# Reshaping a minibinder for a Sulfobacillus universal stress protein

The target, a universal stress protein from Sulfobacillus: MEPVVVEVKSLLKSGVSLFGHMMKTVDALKPGQSLIVKSTFNPRPLIGHMKRKGYQVTQERIGKQYVTTFRPGEPAVKGGAAQDGRPDRPIEGPEHYLDNRGLLPPEPMQRTLALLQEVPEGHVVVIHNDRVPVFLLGQLDDEQIPYEIIPQADESAMVRILKTHDLSV

The starting minibinder, 78 residues long: MRRRRPGALTEEERADDVLFWVEYFEYFLERGEEPEGSFDEHLFMIKFKIKRLGGEAFRENYERFKRVKEEYERRKAQ

Computed backbone of the complex, before any changes:
């Protein structure tokens, strides 16, 4: 069955209710039909929304585009060859530890971004959060800042972030 | 080594990203539904992303964001 393909740039030019249009497209998907979204940025909010609807999500970067594929209910082989994979390079450097557990949003993210601004390039920020900080990680992806996630037994997460450059433009 | 970093957003791409986040926020606010995460976390991310824009993209996104933020705050204070 042919997937539905959406170009986000075209929808943005329409100027109104982009996310509403996306939801109508999702509702019109036939059983077993996939959705492919092409965008020049990582569509984080849509990914979260579609996961809640039971979609499996895979993403690849092709040139300057993100190609995000949503497949209904199918078990995905996550991680492929990088299942046990670390970043291509080990994250090493002087560490700065920040414990964000027990804090309410958006405080953990504010503290983490502030610390990332303060530390020198080549240093590592290590955070301990109540859960994986999906929005922060999306921003790090957009900035191409390397990180690794170390899940904890208690559903908390540790994230090691290598400051390779300032977060400003 | 290549000069351009794969995945780094341009100014235009950052503006499109901000608009998408604002539209997401508006969608859930209008419906009275909580988004994934929280409205407060979304507001922080939008504000953070907008500060990195310049020129006309900043003006357009800031005005829209301001209206959405005011509506959210009014609703919170009920």
């Amino acid at each position: 069955m042919e997937p539905v393909v959406v170009e986000v740039k075209s929808l943005l030019k329409s100027g109104v209710s982009l996310f509403g249009h996306m939801m109508k497209t999702v509702d019109a998907l036939k059983p077993g039909q996939s959705l492919i979204v092409k965008s020049t940025f990582n569509p984080r909010p849509l990914i979260g929304h579609m996961k809640r609807k039971g979609y499996q999500v895979t993403q690849e970067r092709i040139g300057k585009q993100y190609v995000t594929t949503f497949r209904p209910g199918e078990p995905a082989v996550k991680g492929g060859a990088a299942q046990d994979g670390r970043p291509d390079r080990p994250i090493e450097g002087p560490e700065h530890y920040l414990d964000n557990r027990g804090l309410l949003p958006p405080e953990p993210m504010q503290r983490t971004l502030a610390l990332l601004q303060e530390v020198p390039e080549g240093h590592v920020v290590v955070i301990h959060n109540d859960r994986v900080p999906v929005f922060l990680l999306g921003q790090l992806d957009d900035e191409q800042i390397p990180y690794e996630i170390i899940p904890q037994a208690d559903e908390s997460a540790m994230v090691r972030i290598l400051k390779t450059h300032d977060l400003s433009v | 080594m290549r000069r351009r970093r794969p995945g780094a957003l341009t100014e235009e791409e950052r503006a499109d990203d901000v608009l998408f986040w604002v539209e997401y926020f508006e969608y859930f606010l209008e419906r009275g539904e909580e988004p994934e995460g929280s409205f407060d976390e979304h507001l922080f991310m939008i504000k953070f992303k907008i500060k990195r824009l310049g020129g006309e993209a900043f003006r357009e996104n800031y005005e829209r964001f301001k209206r959405v933020k005011e509506e959210y705050e009014r609703r919170k204070a009920q």

The site had two largely hydrophobic patches. The binder's first helix lay against target L18, F19, F41 and P45, while its second covered target P106, M109, L113 and F135. Beside the second patch ran a polar rim, including target Q139, D142 and E143, and the end of the target chain.

All structures and changes in binding described here came from computation, not experiment.

## Trial 1: Y24→H + F48→R

In the starting binder, Y24 on the first helix rested against target F19 and P45, and F48 on the second against target L113 and Q139. Predicted affinity rose sharply with the two replacements, and this design became the current lead.

H24 kept the same partners, while R48 lay against target V169 and hydrogen-bonded to its backbone. Arginine's long, positive side chain may suit the exposed chain end better than a phenyl ring, though neither replacement was tested alone.

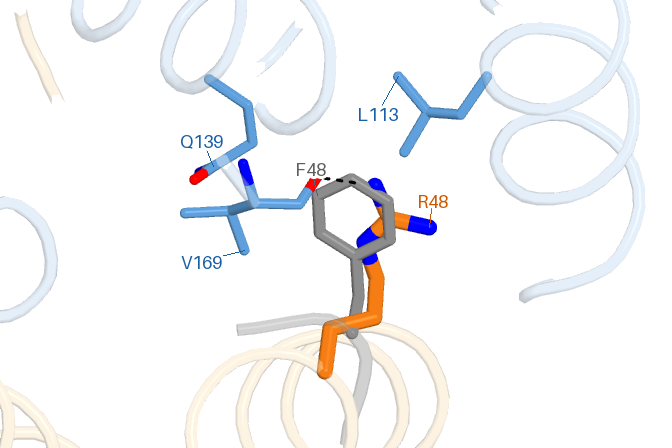
F48→R with target L113, Q139 and V169, showing the old side chain in gray, the new one in orange and target residues in blue. These views use one predicted model apiece and draw its polar contacts as dashes; the description keeps to bonds found in a majority of the models.

## Trial 2: E41→D

Binder E41, on the second helix, sat among target P105, P106, M109 and F135. Shortening it was predicted to be tolerated, and the current lead stayed. D41 lost target P106 but held the other partners, so retaining the negative charge and most of the packing may have been enough.

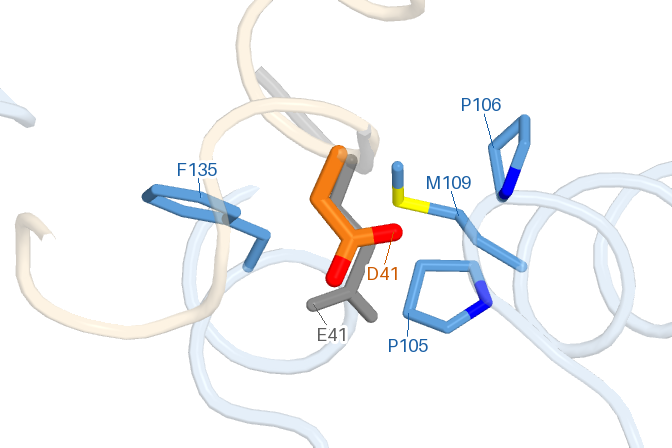
E41→D among target P105, P106, M109 and F135.

## Trial 3: R4→H + L9→N + H42→M

In the binder's opening loop, R4 had no lasting partner and L9 touched target F41. On the second helix, H42 met target F135. The combination was predicted to be damaging and was dropped.

H4 only grazed target Q144, N9 only grazed target K64, and M42 stayed on target F135. Losing leucine's hydrophobic contact or histidine's ring could have been costly, but the effects could not be separated.

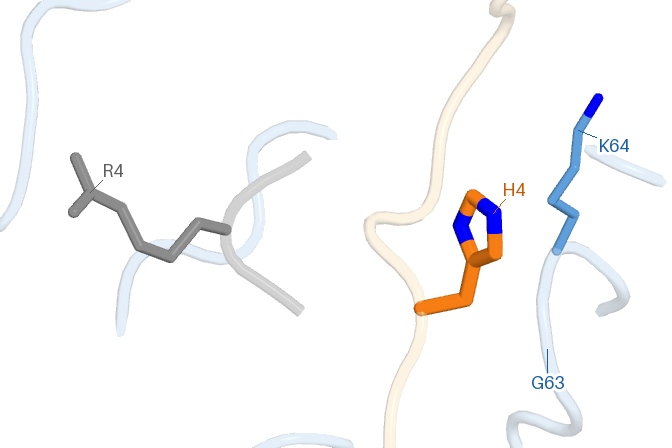
R4→H near target G63 and K64, with the old binder superimposed on the new pose.

## Trial 4: R2→K

Binder R2, near the start of the chain, made no consistent contact with the target. Predicted affinity held level, and the replacement was not kept. K2 found no partner either, so this probably just exchanged one exposed positive charge for another.

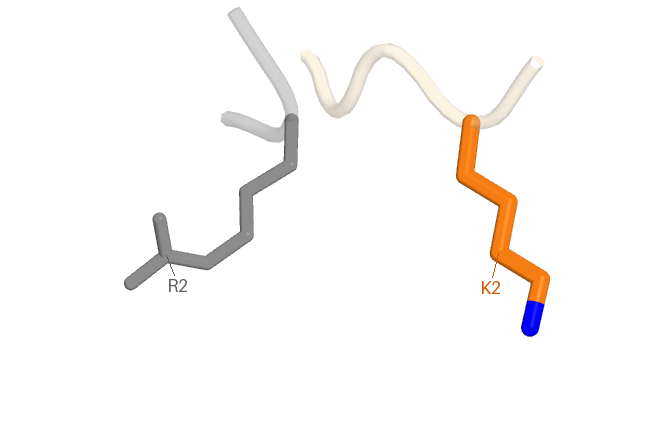
R2→K, with the old binder superimposed on the new pose and no target residue near enough to draw.

## Trial 5: R14→Q + H42→L

R14, on the binder's first helix, had no stable partner, while binder H42 leaned on target F135. Predicted affinity fell, leaving the current lead in place.

Q14 remained unengaged and L42 still met target F135. Elsewhere, binder F28 lost target H49, binder E36 lost target G48, and binder R52 lost its hydrogen bond to the backbone of target S168. These scattered losses suggested a shift in how the binder sat.

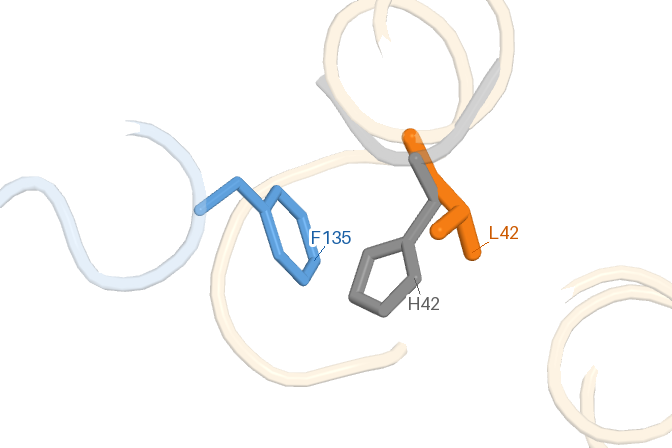
H42→L beside target F135.

## Trial 6: P6→I + E34→L + F44→Y

Binder P6 brushed target R61, D142, E143 and H165, and the backbone of loop residue E34 hydrogen-bonded to target R52. On the second helix, F44 covered target P106, M109, Q110 and L113. Together the replacements were predicted to be tolerated, but none was carried forward.

I6 skimmed target D142, and L34 kept the backbone bond, which needs no particular side chain. Y44 gave up target L113 while binder M45 picked it up, so gains and losses may have balanced.

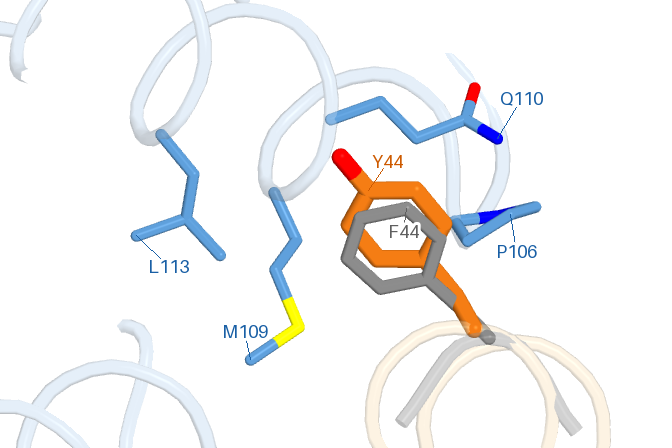
F44→Y against target P106, M109, Q110 and L113.

## Trial 7: R3→E + H42→L

This trial reversed the charge of binder R3, a loop residue without a regular partner, and replaced H42 next to target F135. The pair was predicted to be damaging and was discarded.

E3 engaged nothing, and L42 stayed on target F135. The contact with target H49 and the hydrogen bond to target S168 vanished as in trial 5, casting suspicion on the shared leucine.

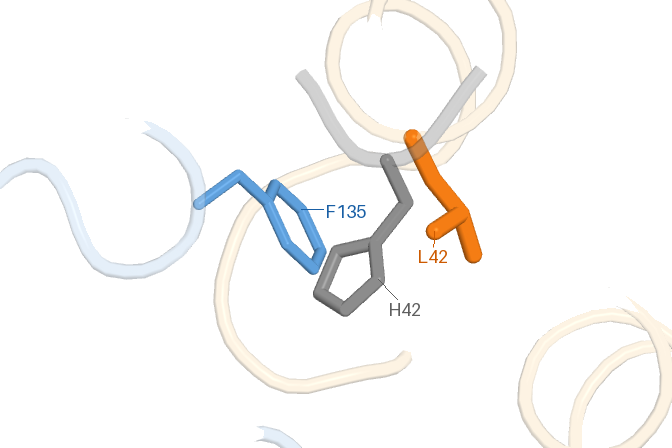
H42→L next to target F135.

## Trial 8: H42→L

Here binder H42, the neighbor of target F135, was replaced alone. Predicted affinity fell, and the current lead kept its histidine.

L42 still touched target F135, but binder F28 and E36 parted from target H49 and G48. Leucine was therefore enough to cause a predicted loss in this background, perhaps because its branched shape seated the helices differently from a flat ring.

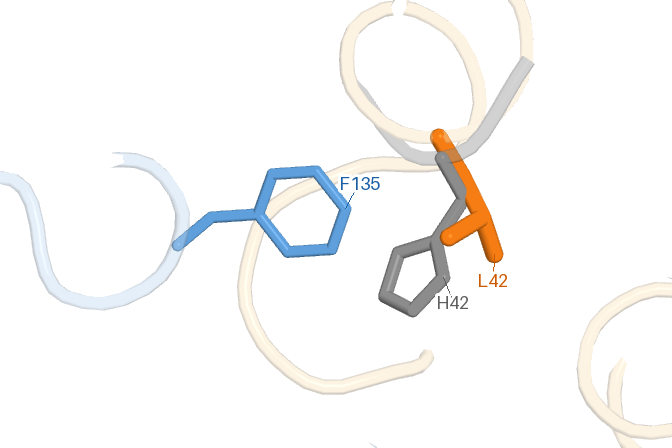
H42→L with target F135.

## Trial 9: F25→Y

Binder F25, on the first helix, had no persistent target contact. Adding a hydroxyl was predicted to be damaging, so phenylalanine stayed. Y25 did not engage the target either, and binder S38 slipped off target P105. The contacts offered little explanation for the decline.

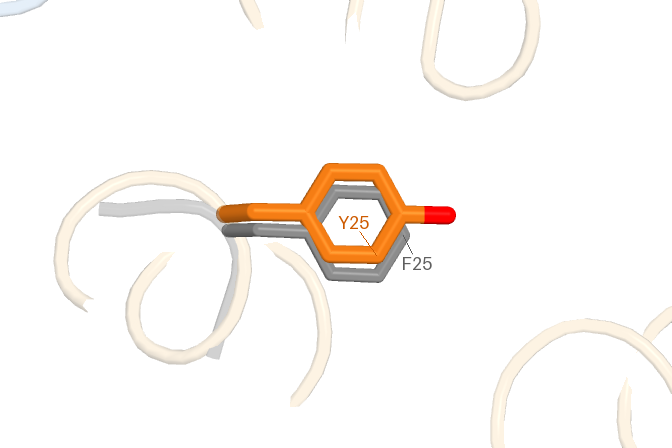
F25→Y, with no target residue close enough to show.

## Trial 10: R14→Q + L29→V + H42→L

Neither R14 nor L29, both on the binder's first helix, had a steady target partner, while H42 touched target F135. The trio was predicted to be advantageous and became the current lead.

Q14 now rested on target D142, L42 stayed on target F135, and V29 remained off the interface. In the opening loop, binder A8 met target E143, and L9 formed a backbone-to-backbone hydrogen bond with target D142.

Only L29→V distinguished this design from trial 5, so it made the difference in this combination. A smaller side chain may have altered the binder's own packing enough to accommodate the other replacements.

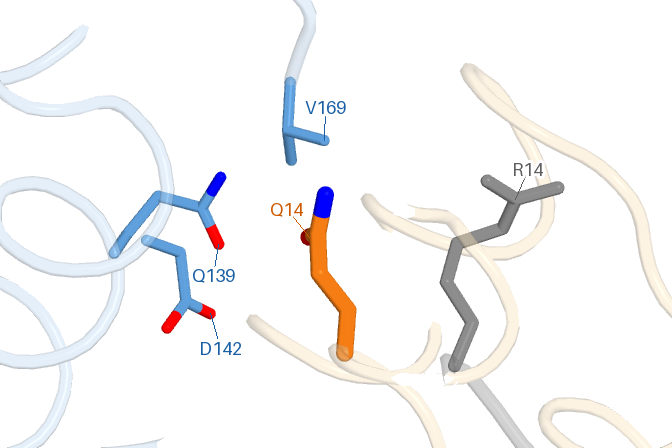
R14→Q near target Q139, D142 and V169.

## Trial 11: F25→Y

In the current lead, binder F25 now reached target F135. This time tyrosine was predicted to be tolerated, though it was not adopted.

Y25 kept that contact, while binder K49 and L53 lost target V169. The contrast with trial 9 suggested that the hydroxyl's cost depended on its surroundings.

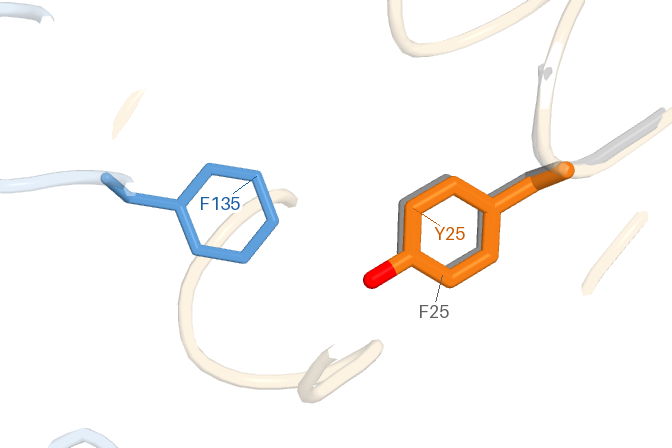
F25→Y beside target F135.

## Trial 12: L9→A

Binder L9 lay against target T40, F41 and D142, with a backbone hydrogen bond to the last. Trimming it to alanine raised predicted affinity, and the replacement joined the current lead.

A9 gave up target T40 and F41 but preserved both the packing and the bond with D142. The backbone of binder A8 gained a hydrogen bond to target Q144 as its contact with target E143 disappeared. Less bulk probably let the loop's backbone settle along the rim.

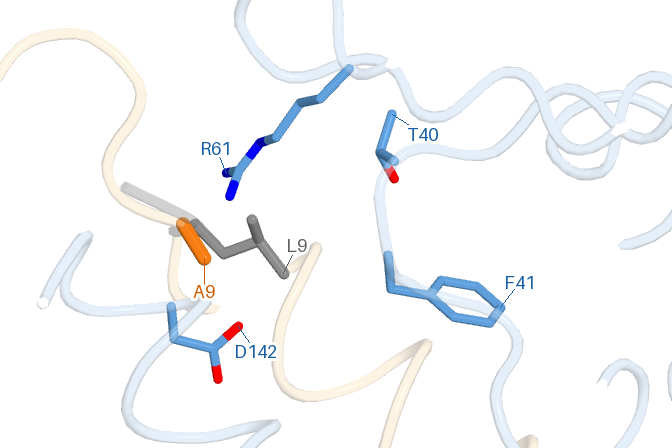
L9→A with target T40, F41, R61 and D142.

## Trial 13: E23→L + E41→N

Binder E23, on the first helix, touched target S17 and L18 and hydrogen-bonded to the backbone of L18 and F19. Binder E41 contacted target P105, P106, M109 and F135. Replacing both acids was predicted to be damaging, and both were retained.

L23 merely brushed target L12, V16 and F19, and N41 lost both prolines. New salt bridges from binder E12 and D16 to target K9 evidently did not compensate. A leucine side chain cannot accept hydrogen bonds from backbone amides, a plausible cost, although either replacement could have been responsible.

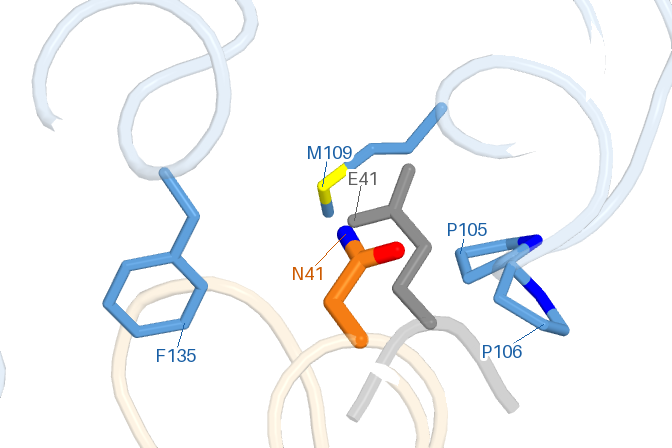
E41→N among target P105, P106, M109 and F135.

## Trial 14: R5→M + F44→Y

Binder R5, in the opening loop, hydrogen-bonded to target H165, and F44 lay on target P106, M109 and Q110. Predicted affinity was essentially unchanged, and the current lead stood.

M5 let go of the target, while Y44 kept the same partners. The arginine's bond may have been worth little, as is common where water competes for exposed groups.

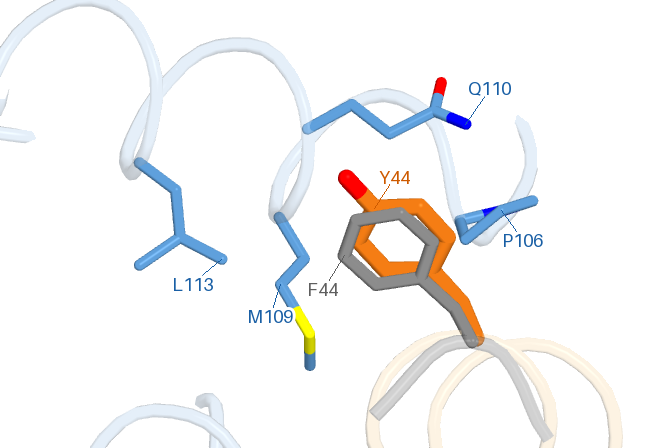
F44→Y near target P106, M109, Q110 and L113.

## Trial 15: F28→A + E70→A

F28, on the binder's first helix, touched target F19, whereas E70 on the third helix had no target partner. The two alanines were predicted to be advantageous and were carried forward.

Neither made a lasting target contact, but binder loop residue E36 settled against target P45 and G48. Removing the ring may have made room for that approach, and alanine may have suited the third helix. Their separate contributions remained unknown.

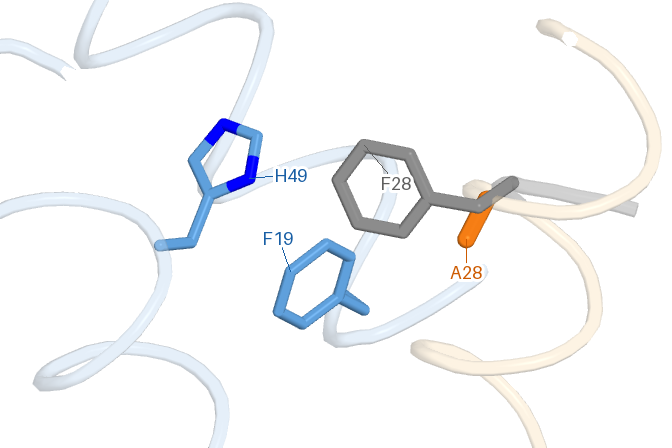
F28→A near target F19 and H49.

## Trial 16: P6→Y + E41→W

Binder P6 lightly touched target Q144, and E41 nestled against target P105, P106, M109 and F135. With both made aromatic, predicted affinity fell steeply, and the design was set aside.

Y6 still only grazed target Q144. W41 lost target P106, and binder K49 and L53 came away from target V169. Tryptophan's bulk may have displaced the second helix, though a cost from tyrosine could not be excluded.

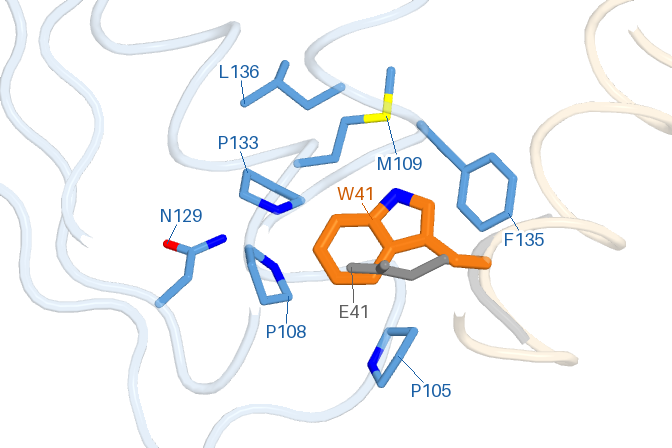
E41→W amid target residues including P105, M109 and F135.

## Trial 17: E41→K

This replacement reversed the charge of binder E41 where it met target P105, P106, M109 and F135. It was predicted to be severely damaging and was not kept.

K41 held target P105 and F135 but lost P106 and M109, and the opening loop lost hydrogen bonds to target H165 and Q144. New polar contacts with target Q139 and E143 did not make up for it. Since aspartate had been tolerated in an earlier lead, this position probably preferred a negative charge, although no salt bridge explained why.

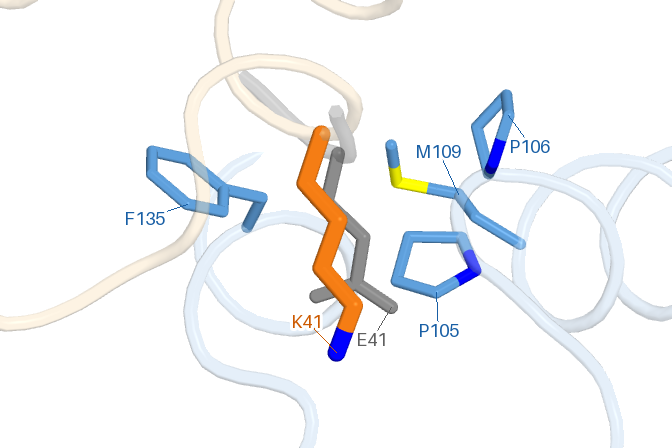
E41→K among target P105, P106, M109 and F135.

## The final design

The best design overall came from trial 15: MRRRRPGAATEEEQADDVLFWVEHFEYAVERGEEPEGSFDELLFMIKRKIKRLGGEAFRENYERFKRVKAEYERRKAQ

It carried L9→A + R14→Q + Y24→H + F28→A + L29→V + H42→L + F48→R + E70→A. Its predicted affinity was far above that of the starting binder, and its interface was modelled with confidence.

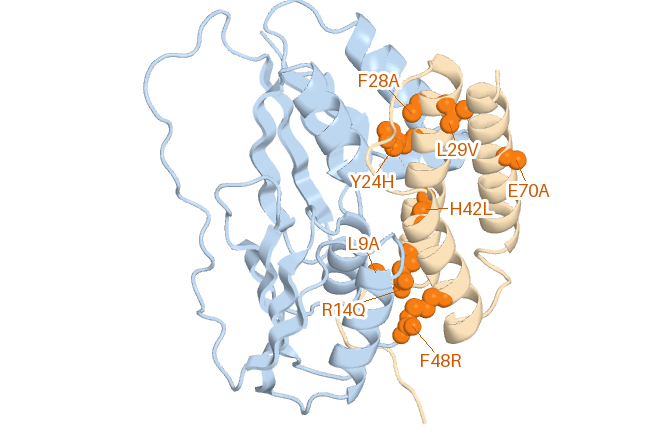
The final complex, with the target in pale blue, the binder in pale orange and side chains that differ from the start as orange spheres.

## What this target wants from a binder

The predictions favored hydrophobic side chains over both patches. On the binder's first helix, F20 lay among target L18, F19, F41 and P45, W21 spanned target P45 and F135, and Y27 covered target F19 and M23. On the second, F44 and M45 covered target M109. Of these binder positions only 44 was varied, and tyrosine was tolerated there in combinations.

Around that core, the favored designs had polar groups that met the target's backbone: binder E23 at target L18 and F19, and binder R48 and R52 at the target's chain end. The predictions also favored an acid at binder position 41 and a small residue at position 9, whose backbone paired with target D142.

They argued against lysine at binder position 41 and, less directly, against tryptophan or asparagine there and leucine at 23. Leucine at binder position 42 was favored only alongside Q14 and V29, a reminder that a residue off the interface can change how others fare.